The target is 2-C-methyl-D-erythritol 2,4-cyclodiphosphate synthase from Chlamydia trachomatis.

Target sequence: MTEIPSSFVLPDPEWIYRVGIGQDSHRFLPDEDPKPCILGGIIFENTPGFEANSDGDVVFHAICNAFSSVTHKGILGGLADELLKTKGITDSVVYLQEAVASLKPTQRVSHLAITIEGKRPKLLPQLPSMRKRIAEVLHIPLDSINITATSGEGLTAMGQGYGVQCFCVLTIMEYCRY

Starting minibinder: MDFFSEFGAMDDDEYDRYYEYSERLWELTIIVLEIYAETGSIEAAEEYVASTDEEYRAELEKVIEWLKEQ

In silico complex, binder last:
């Protein structure tokens, strides 16, 4: 901290780390349904969207749930319902922005690990764009976000193409003197 | 910082500048929190915030308001 007055000595900060985990999954609509498939804020062509009251972004929803597991603040079950009813909001980026805003000033996201299971859409070409979009919304560096994708060898309904599941693990770095 | 909330997807240069801003804001936030933890003085924390570059002040003032509730 190079801008601290020279006459004022501050102790080294003390940190604690909290771990959050979140999950979400959604079933695909029929192939002919025009609702877009949106995952991690990216539109995927030639894949139907999800059964959901919102845009159905499974990735953003799993991240919201990971925040809630640290903050004790229900975003998807409470605030999202209210935003839909009172303002007609169905855009999951708004839910994720609320999750970020729910952190205390003593807290920041230090790392985000995401795994996505599904047969479709083809995720691999879009993983960099998805990482960049998530980094923008969370206000964290790209190196702090990793996404893996798997079909799970077709062992699950998601791997057989009926839907997509996402797990998100995040770490929160917290300044512990408060 | 409202100007980032109105942008869509960022190009690489915008992202790099936002990342630098975010890292600096975090550093300044920690200094503000430590000043209050050491002194118990909102006034000392406010004086520090007033000494920072203008681009950080709105966010750091939110930290001050949070401290007043502690």
């Amino acid at each position: 901290m190079t801008e601290i007055p020279s006459s004022f000595v501050l102790p080294d900060p003390e940190w604690i780390y909290r771990v959050g985990i979140g999950q979400d999954s959604h079933r695909f609509l029929p192939d002919e349904d025009p609702k877009p498939c949106i995952l991690g804020g990216i539109i995927f062509e030639n894949t139907p969207g999800f059964e959901a009251n919102s845009d159905g972004d499974v990735v953003f929803h799993a991240i919201c749930n990971a925040f809630s597991s640290v903050t004790h603040k229900g975003i998807l079950g409470g605030l999202a319902d209210e935003l839909l009813k009172t303002k007609g909001i169905t855009d999951s980026v708004v839910y994720l922005q609320e999750a970020v805003a729910s952190l205390k000033p003593t807290q920041r996201v230090s790392h985000l690990a995401i795994t996505i299971e599904g047969k479709r859409p083809k995720l691999l070409p879009q993983l960099p764009s998805m990482r960049k979009r998530i980094a923008e919304v969370l206000h964290i560096p790209l190196d702090s976000i990793n996404i893996t994708a798997t079909s799970g060898e077709g062992l699950t309904a998601m791997g057989q193409g009926y839907g997509v599941q996402c797990f998100c693990v995040l770490t929160i770095m917290e300044y512990c003197r408060y | 910082m409202d100007f980032f909330s109105e942008f869509g997807a960022m190009d690489d240069d915008e992202y790099d500048r936002y990342y630098e801003y975010s890292e600096r804001l975090w550093e300044l936030t920690i200094i503000v929190l430590e000043i209050y933890a050491e002194t118990g003085s909102i006034e000392a924390a406010e004086e520090y915030v007033a000494s920072t570059d203008e681009e950080y002040r709105a966010e750091l003032e939110k930290v001050i308001e949070w401290l007043k509730e502690q």

None of these binders has been made or tested, so every structure and outcome is a computed prediction.

## I30L

Would I30L help or hurt the interaction? Hurt, by prediction, so the parent stays. In the binder's first helix, Ile30 touches the target's Pro13, Trp15 and Tyr175, whereas leucine reaches only Trp15. The two side chains are the same size, which suggests that their branching matters here.

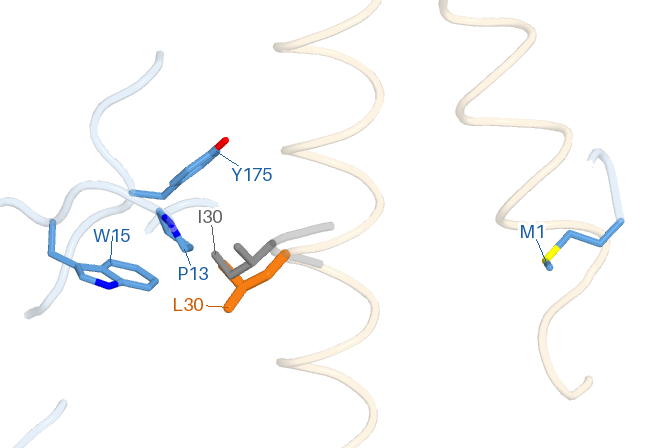
I30L, with the old side chain gray, the new one orange, and target Met1, Pro13, Trp15 and Tyr175 blue. The close-ups each come from a single predicted structure, whose polar contacts are dashed; the text goes by what most predictions agree on, which may be fewer bonds.

## S22H

Gain, loss or no change from S22H? Essentially no predicted change, and the parent is kept. The binder's Ser22 hydrogen-bonds to the backbone of target His139, while histidine rests against that residue instead, perhaps an even trade.

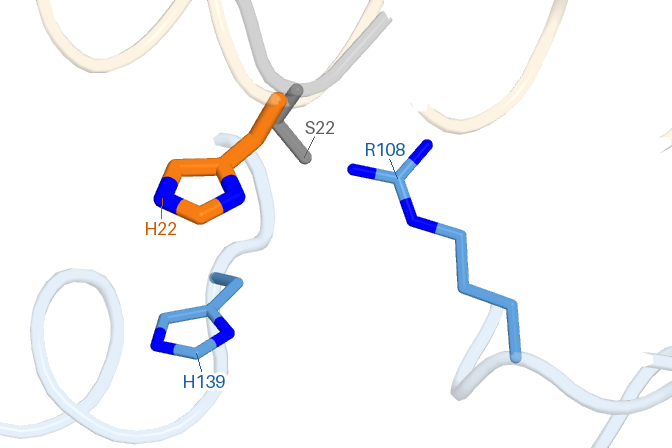
S22H beside target Arg108 and His139.

## G8K, M10L and I31E

If G8K, M10L and I31E are made together, does binding suffer? Yes, it is predicted to, and the variant is dropped. Binder position 8 has no steady contact either way, Leu10 loses a backbone hydrogen bond to target Glu136, and Glu31 gives up isoleucine's hydrophobic contact with target Ile4. The pose also shifts, making blame hard to assign.

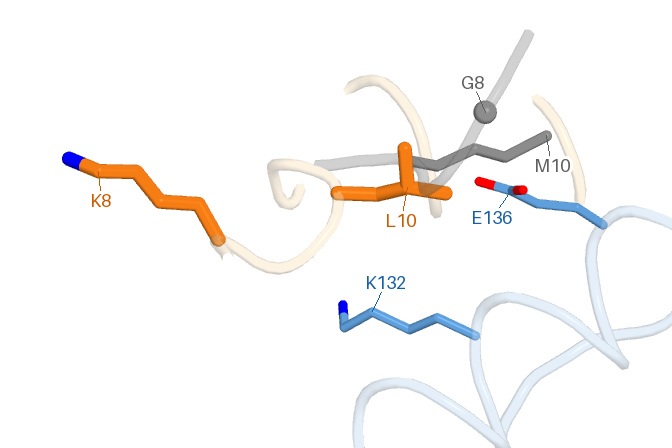
M10L and G8K near target Lys132 and Glu136, with the old binder laid onto the new pose.

## M10L

Can you tell whether M10L alone damages the interface? Predicted binding holds, and the parent stays. Like methionine, leucine leans on target Glu136 and makes backbone hydrogen bonds to it and Lys132. The previous loss therefore probably involves G8K, I31E or the combination.

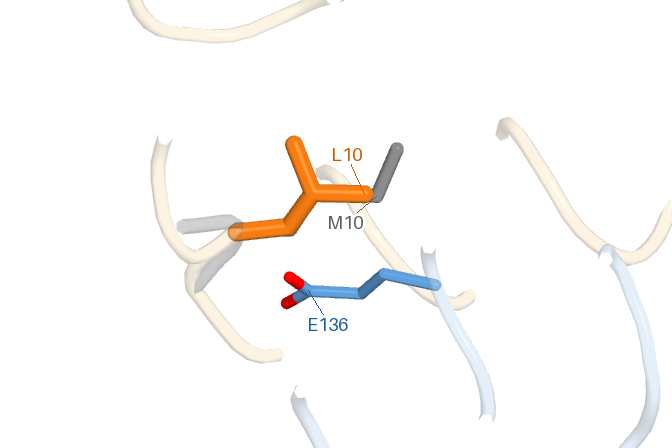
M10L beside target Glu136.

## Y18H, E23Q and R24Y

Would Y18H, E23Q and R24Y help or hurt? Neither, really, in the prediction, so none is kept. The binder's His18 preserves tyrosine's contacts with target His139, and Gln23 turns a salt bridge to target Arg108 into a hydrogen bond. Binder Tyr24 newly reaches the target's Met1 and Thr2, possibly offsetting the lost charge pair.

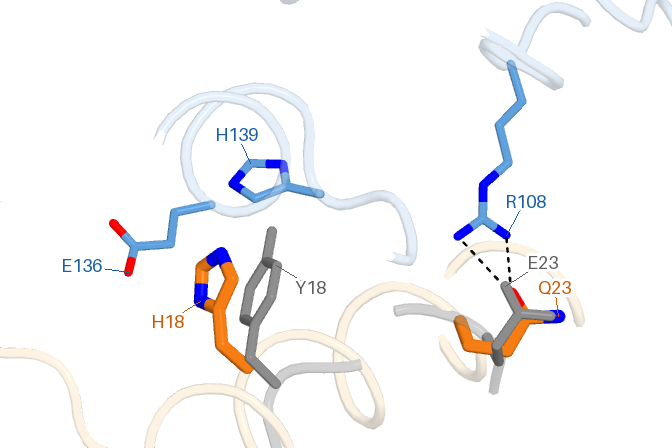
Y18H and E23Q with target Arg108, Glu136 and His139.

## Y18Q

Is Y18Q a gain, a loss or no change? A slight predicted gain, and this variant becomes the parent. Glutamine gives up tyrosine's hydrogen bond and packing with target His139. Elsewhere, binder Tyr15, Tyr19 and Ile35 pick up target Glu136, Ile140 and Leu10, respectively, so the benefit may be indirect.

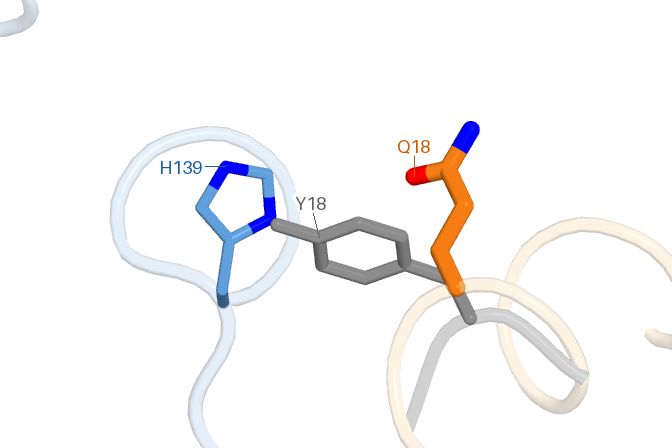
Y18Q beside target His139.

## F7K, A37F and Y48S

With F7K, A37F and Y48S, would binding suffer? Yes, modelled binding weakens, and the parent stands. Binder Lys7 only grazes the target, Phe37 trades alanine's hold on target Tyr178 for Tyr175, and Ser48, in the second helix, loses tyrosine's contacts with target Thr2, Glu3 and Ile4. The pose shifts, and binder Asp12 loses its salt bridge to target Lys132. Any of these could contribute.

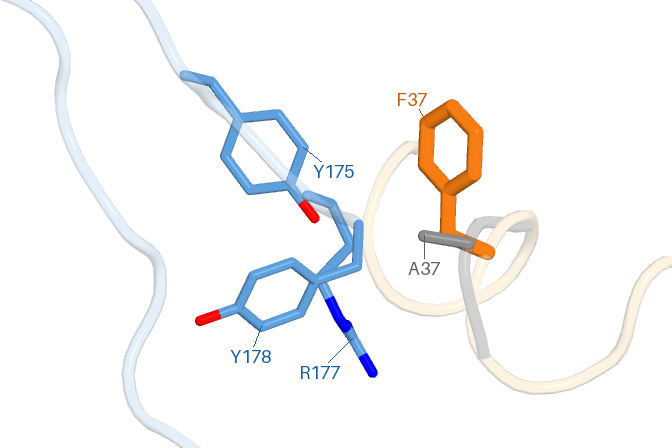
A37F among target Tyr175, Arg177 and Tyr178.

## E6T

Does E6T damage the interface? No, binding is expected to hold, though the substitution is not adopted. From a binder loop, threonine reaches target Gly41 and Ile42, where glutamate has no lasting contact. Losses elsewhere, including binder Thr29 against target Pro105, may cancel the benefit.

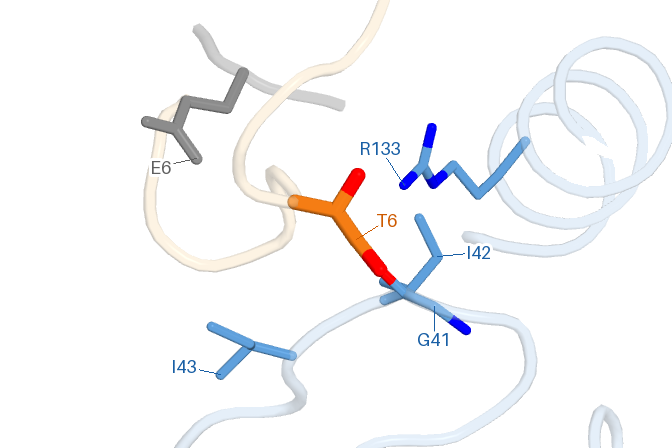
E6T near target Gly41, Ile42, Ile43 and Arg133, with the old binder overlaid on the new pose.

## Y48R, T52H and W66Y

Do Y48R, T52H and W66Y help or hurt? They are predicted to hurt and are set aside. In the binder's third helix, Tyr66 keeps tryptophan's partners and adds a hydrogen bond to target Tyr178. Binder Arg48 and His52, however, let go of the target's N-terminus, a plausible cost that this variant cannot isolate.

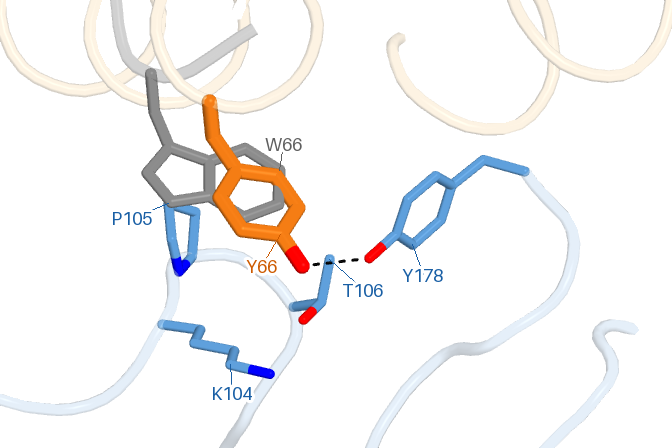
W66Y with target Lys104, Pro105, Thr106 and Tyr178.

## F3K, F7D and M10L

Gain, loss or no change from F3K, F7D and M10L? No real change is computed, so the parent remains. Binder position 3 stays unengaged, Asp7 gains a hydrogen bond to target Ser129, and Leu10 adds contact with target Glu136. Why these additions bring no benefit is unclear.

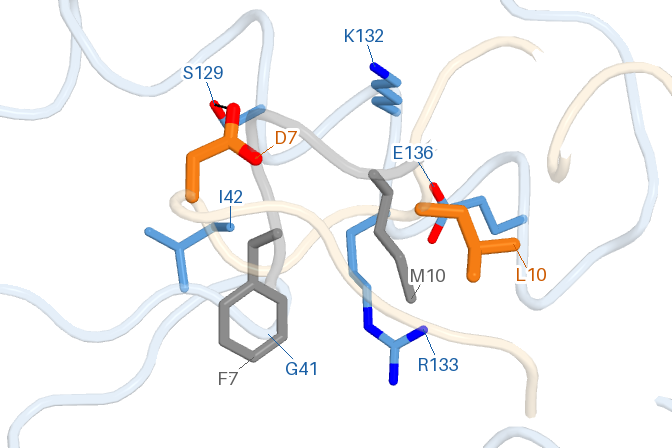
M10L and F7D with target residues including Ser129, Lys132 and Glu136.

## M10L, S22H and Y36R

If M10L, S22H and Y36R are combined, does binding suffer? No, predicted binding improves, giving a new parent. In a shifted pose, binder Leu10 moves its backbone hydrogen bond from target Lys132 to Glu136. Binder His22 packs and hydrogen-bonds with target His139, which serine only brushes, while binder Arg36 largely surrenders tyrosine's contact with target Tyr178. M10L and S22H are each neutral in the starting design, and Y36R is untried alone, so none earns sole credit.

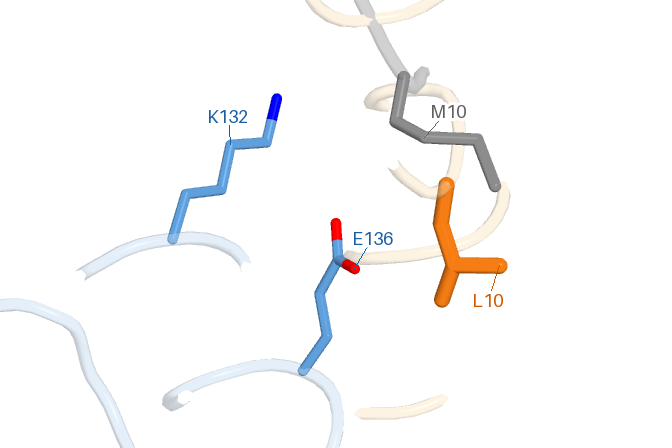
M10L beside target Lys132 and Glu136.

## L10E

Would you say L10E damages the interface? No, modelled binding holds, and leucine is retained. Glutamate loses leucine's contacts with target Glu136, perhaps because like charges repel, while binder Tyr15 gains a hydrogen bond to the backbone of target Leu142. Position 10's contacts seem dispensable.

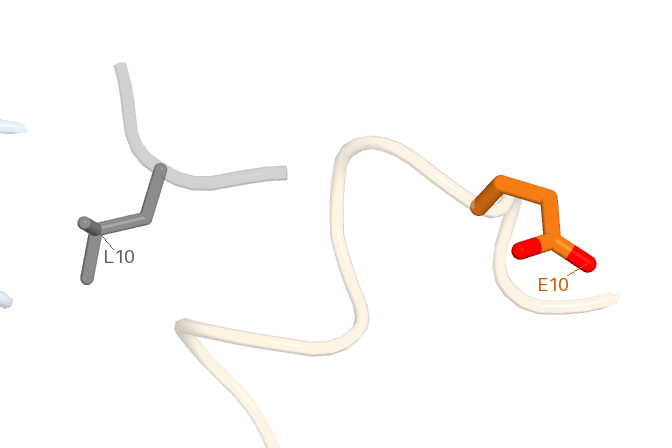
L10E, with the old binder laid onto the new pose and no target residue near enough to draw.

## L33W, W66I and L67I

Would L33W, W66I and L67I help or hurt? Hurt badly, by prediction, so the parent stays. Binder Trp33 keeps leucine's partners and adds a hydrogen bond to the backbone of target Arg177. But binder Ile66 retains only target Pro105, losing Lys104, Thr106 and Tyr178, and binder Ile67 also releases Tyr178. Isoleucine probably cannot cover the surface that a broad ring does, although the three effects are not separated.

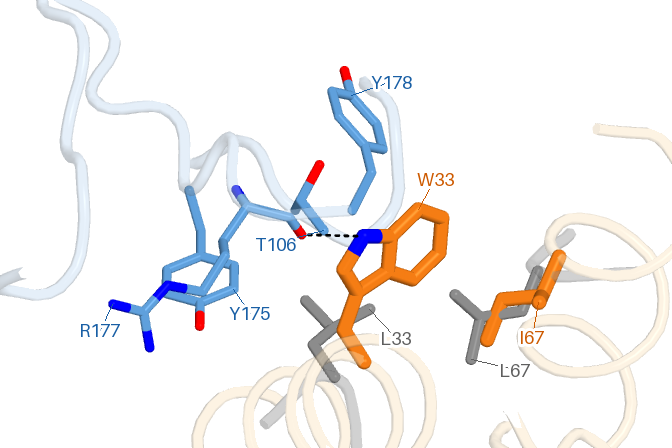
L33W and L67I with target Thr106, Tyr175, Arg177 and Tyr178.

## F7D, A9Q and Y19L

Do F7D, A9Q and Y19L bring gain, loss or no change? A predicted gain, and all are kept. Binder Asp7 and Gln9 make no stable contact, and Leu19 lies against the target's hydrophobic Ile140 and Pro141, as tyrosine does. Binder Tyr15 gains a hydrogen bond to the backbone of target Leu142, but the contacts otherwise explain little.

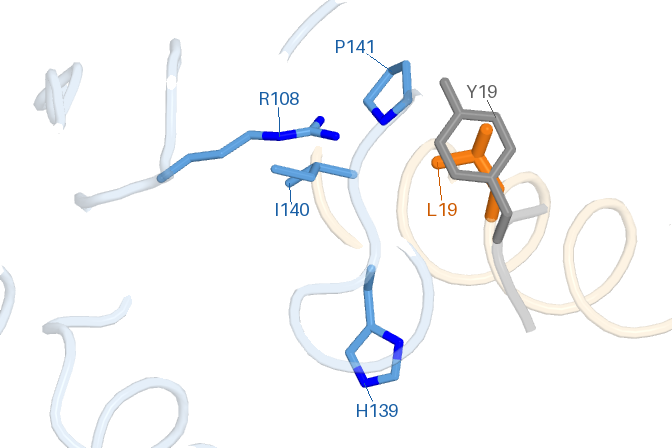
Y19L with target Arg108, His139, Ile140 and Pro141.

## What the predictions favor

The best design carries F7D, A9Q, M10L, Y18Q, Y19L, S22H and Y36R, and is predicted to be far better than the start.

Its sequence: MDFFSEDGQLDDDEYDRQLEYHERLWELTIIVLEIRAETGSIEAAEEYVASTDEEYRAELEKVIEWLKEQ

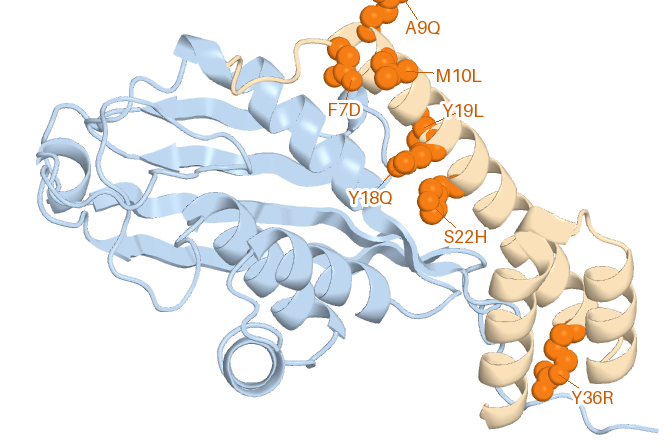
The whole complex, with the target pale blue, the binder pale orange and the substituted side chains as orange spheres.

The predictions favor a long first helix with hydrophobic contacts and well-placed acids. Binder Asp12 pairs with target Lys132, binder Glu23 with target Arg108, and binder Glu34 and Glu38 with target Arg177. The target's stretch from Ala135 to Leu142 takes the binder's hydrogen-bonding Tyr15, hydrophobic Leu19 and the ring of His22. The binder's large Trp26 and branched Ile30 cover target Trp15, while its nonpolar Leu33 and small Ala37 meet target Tyr178. From the third helix, aromatic Trp66 and aliphatic Val63 and Leu67 cover target Pro105 and Tyr178 between them.

The predictions disfavor leucine at binder position 30. Less certainly, since these substitutions come in groups, they argue against bulk at 37, replacing Tyr48, and giving up the ring at 66 together with Leu67. New contacts from the binder's N-terminal loop bring no evident predicted gain.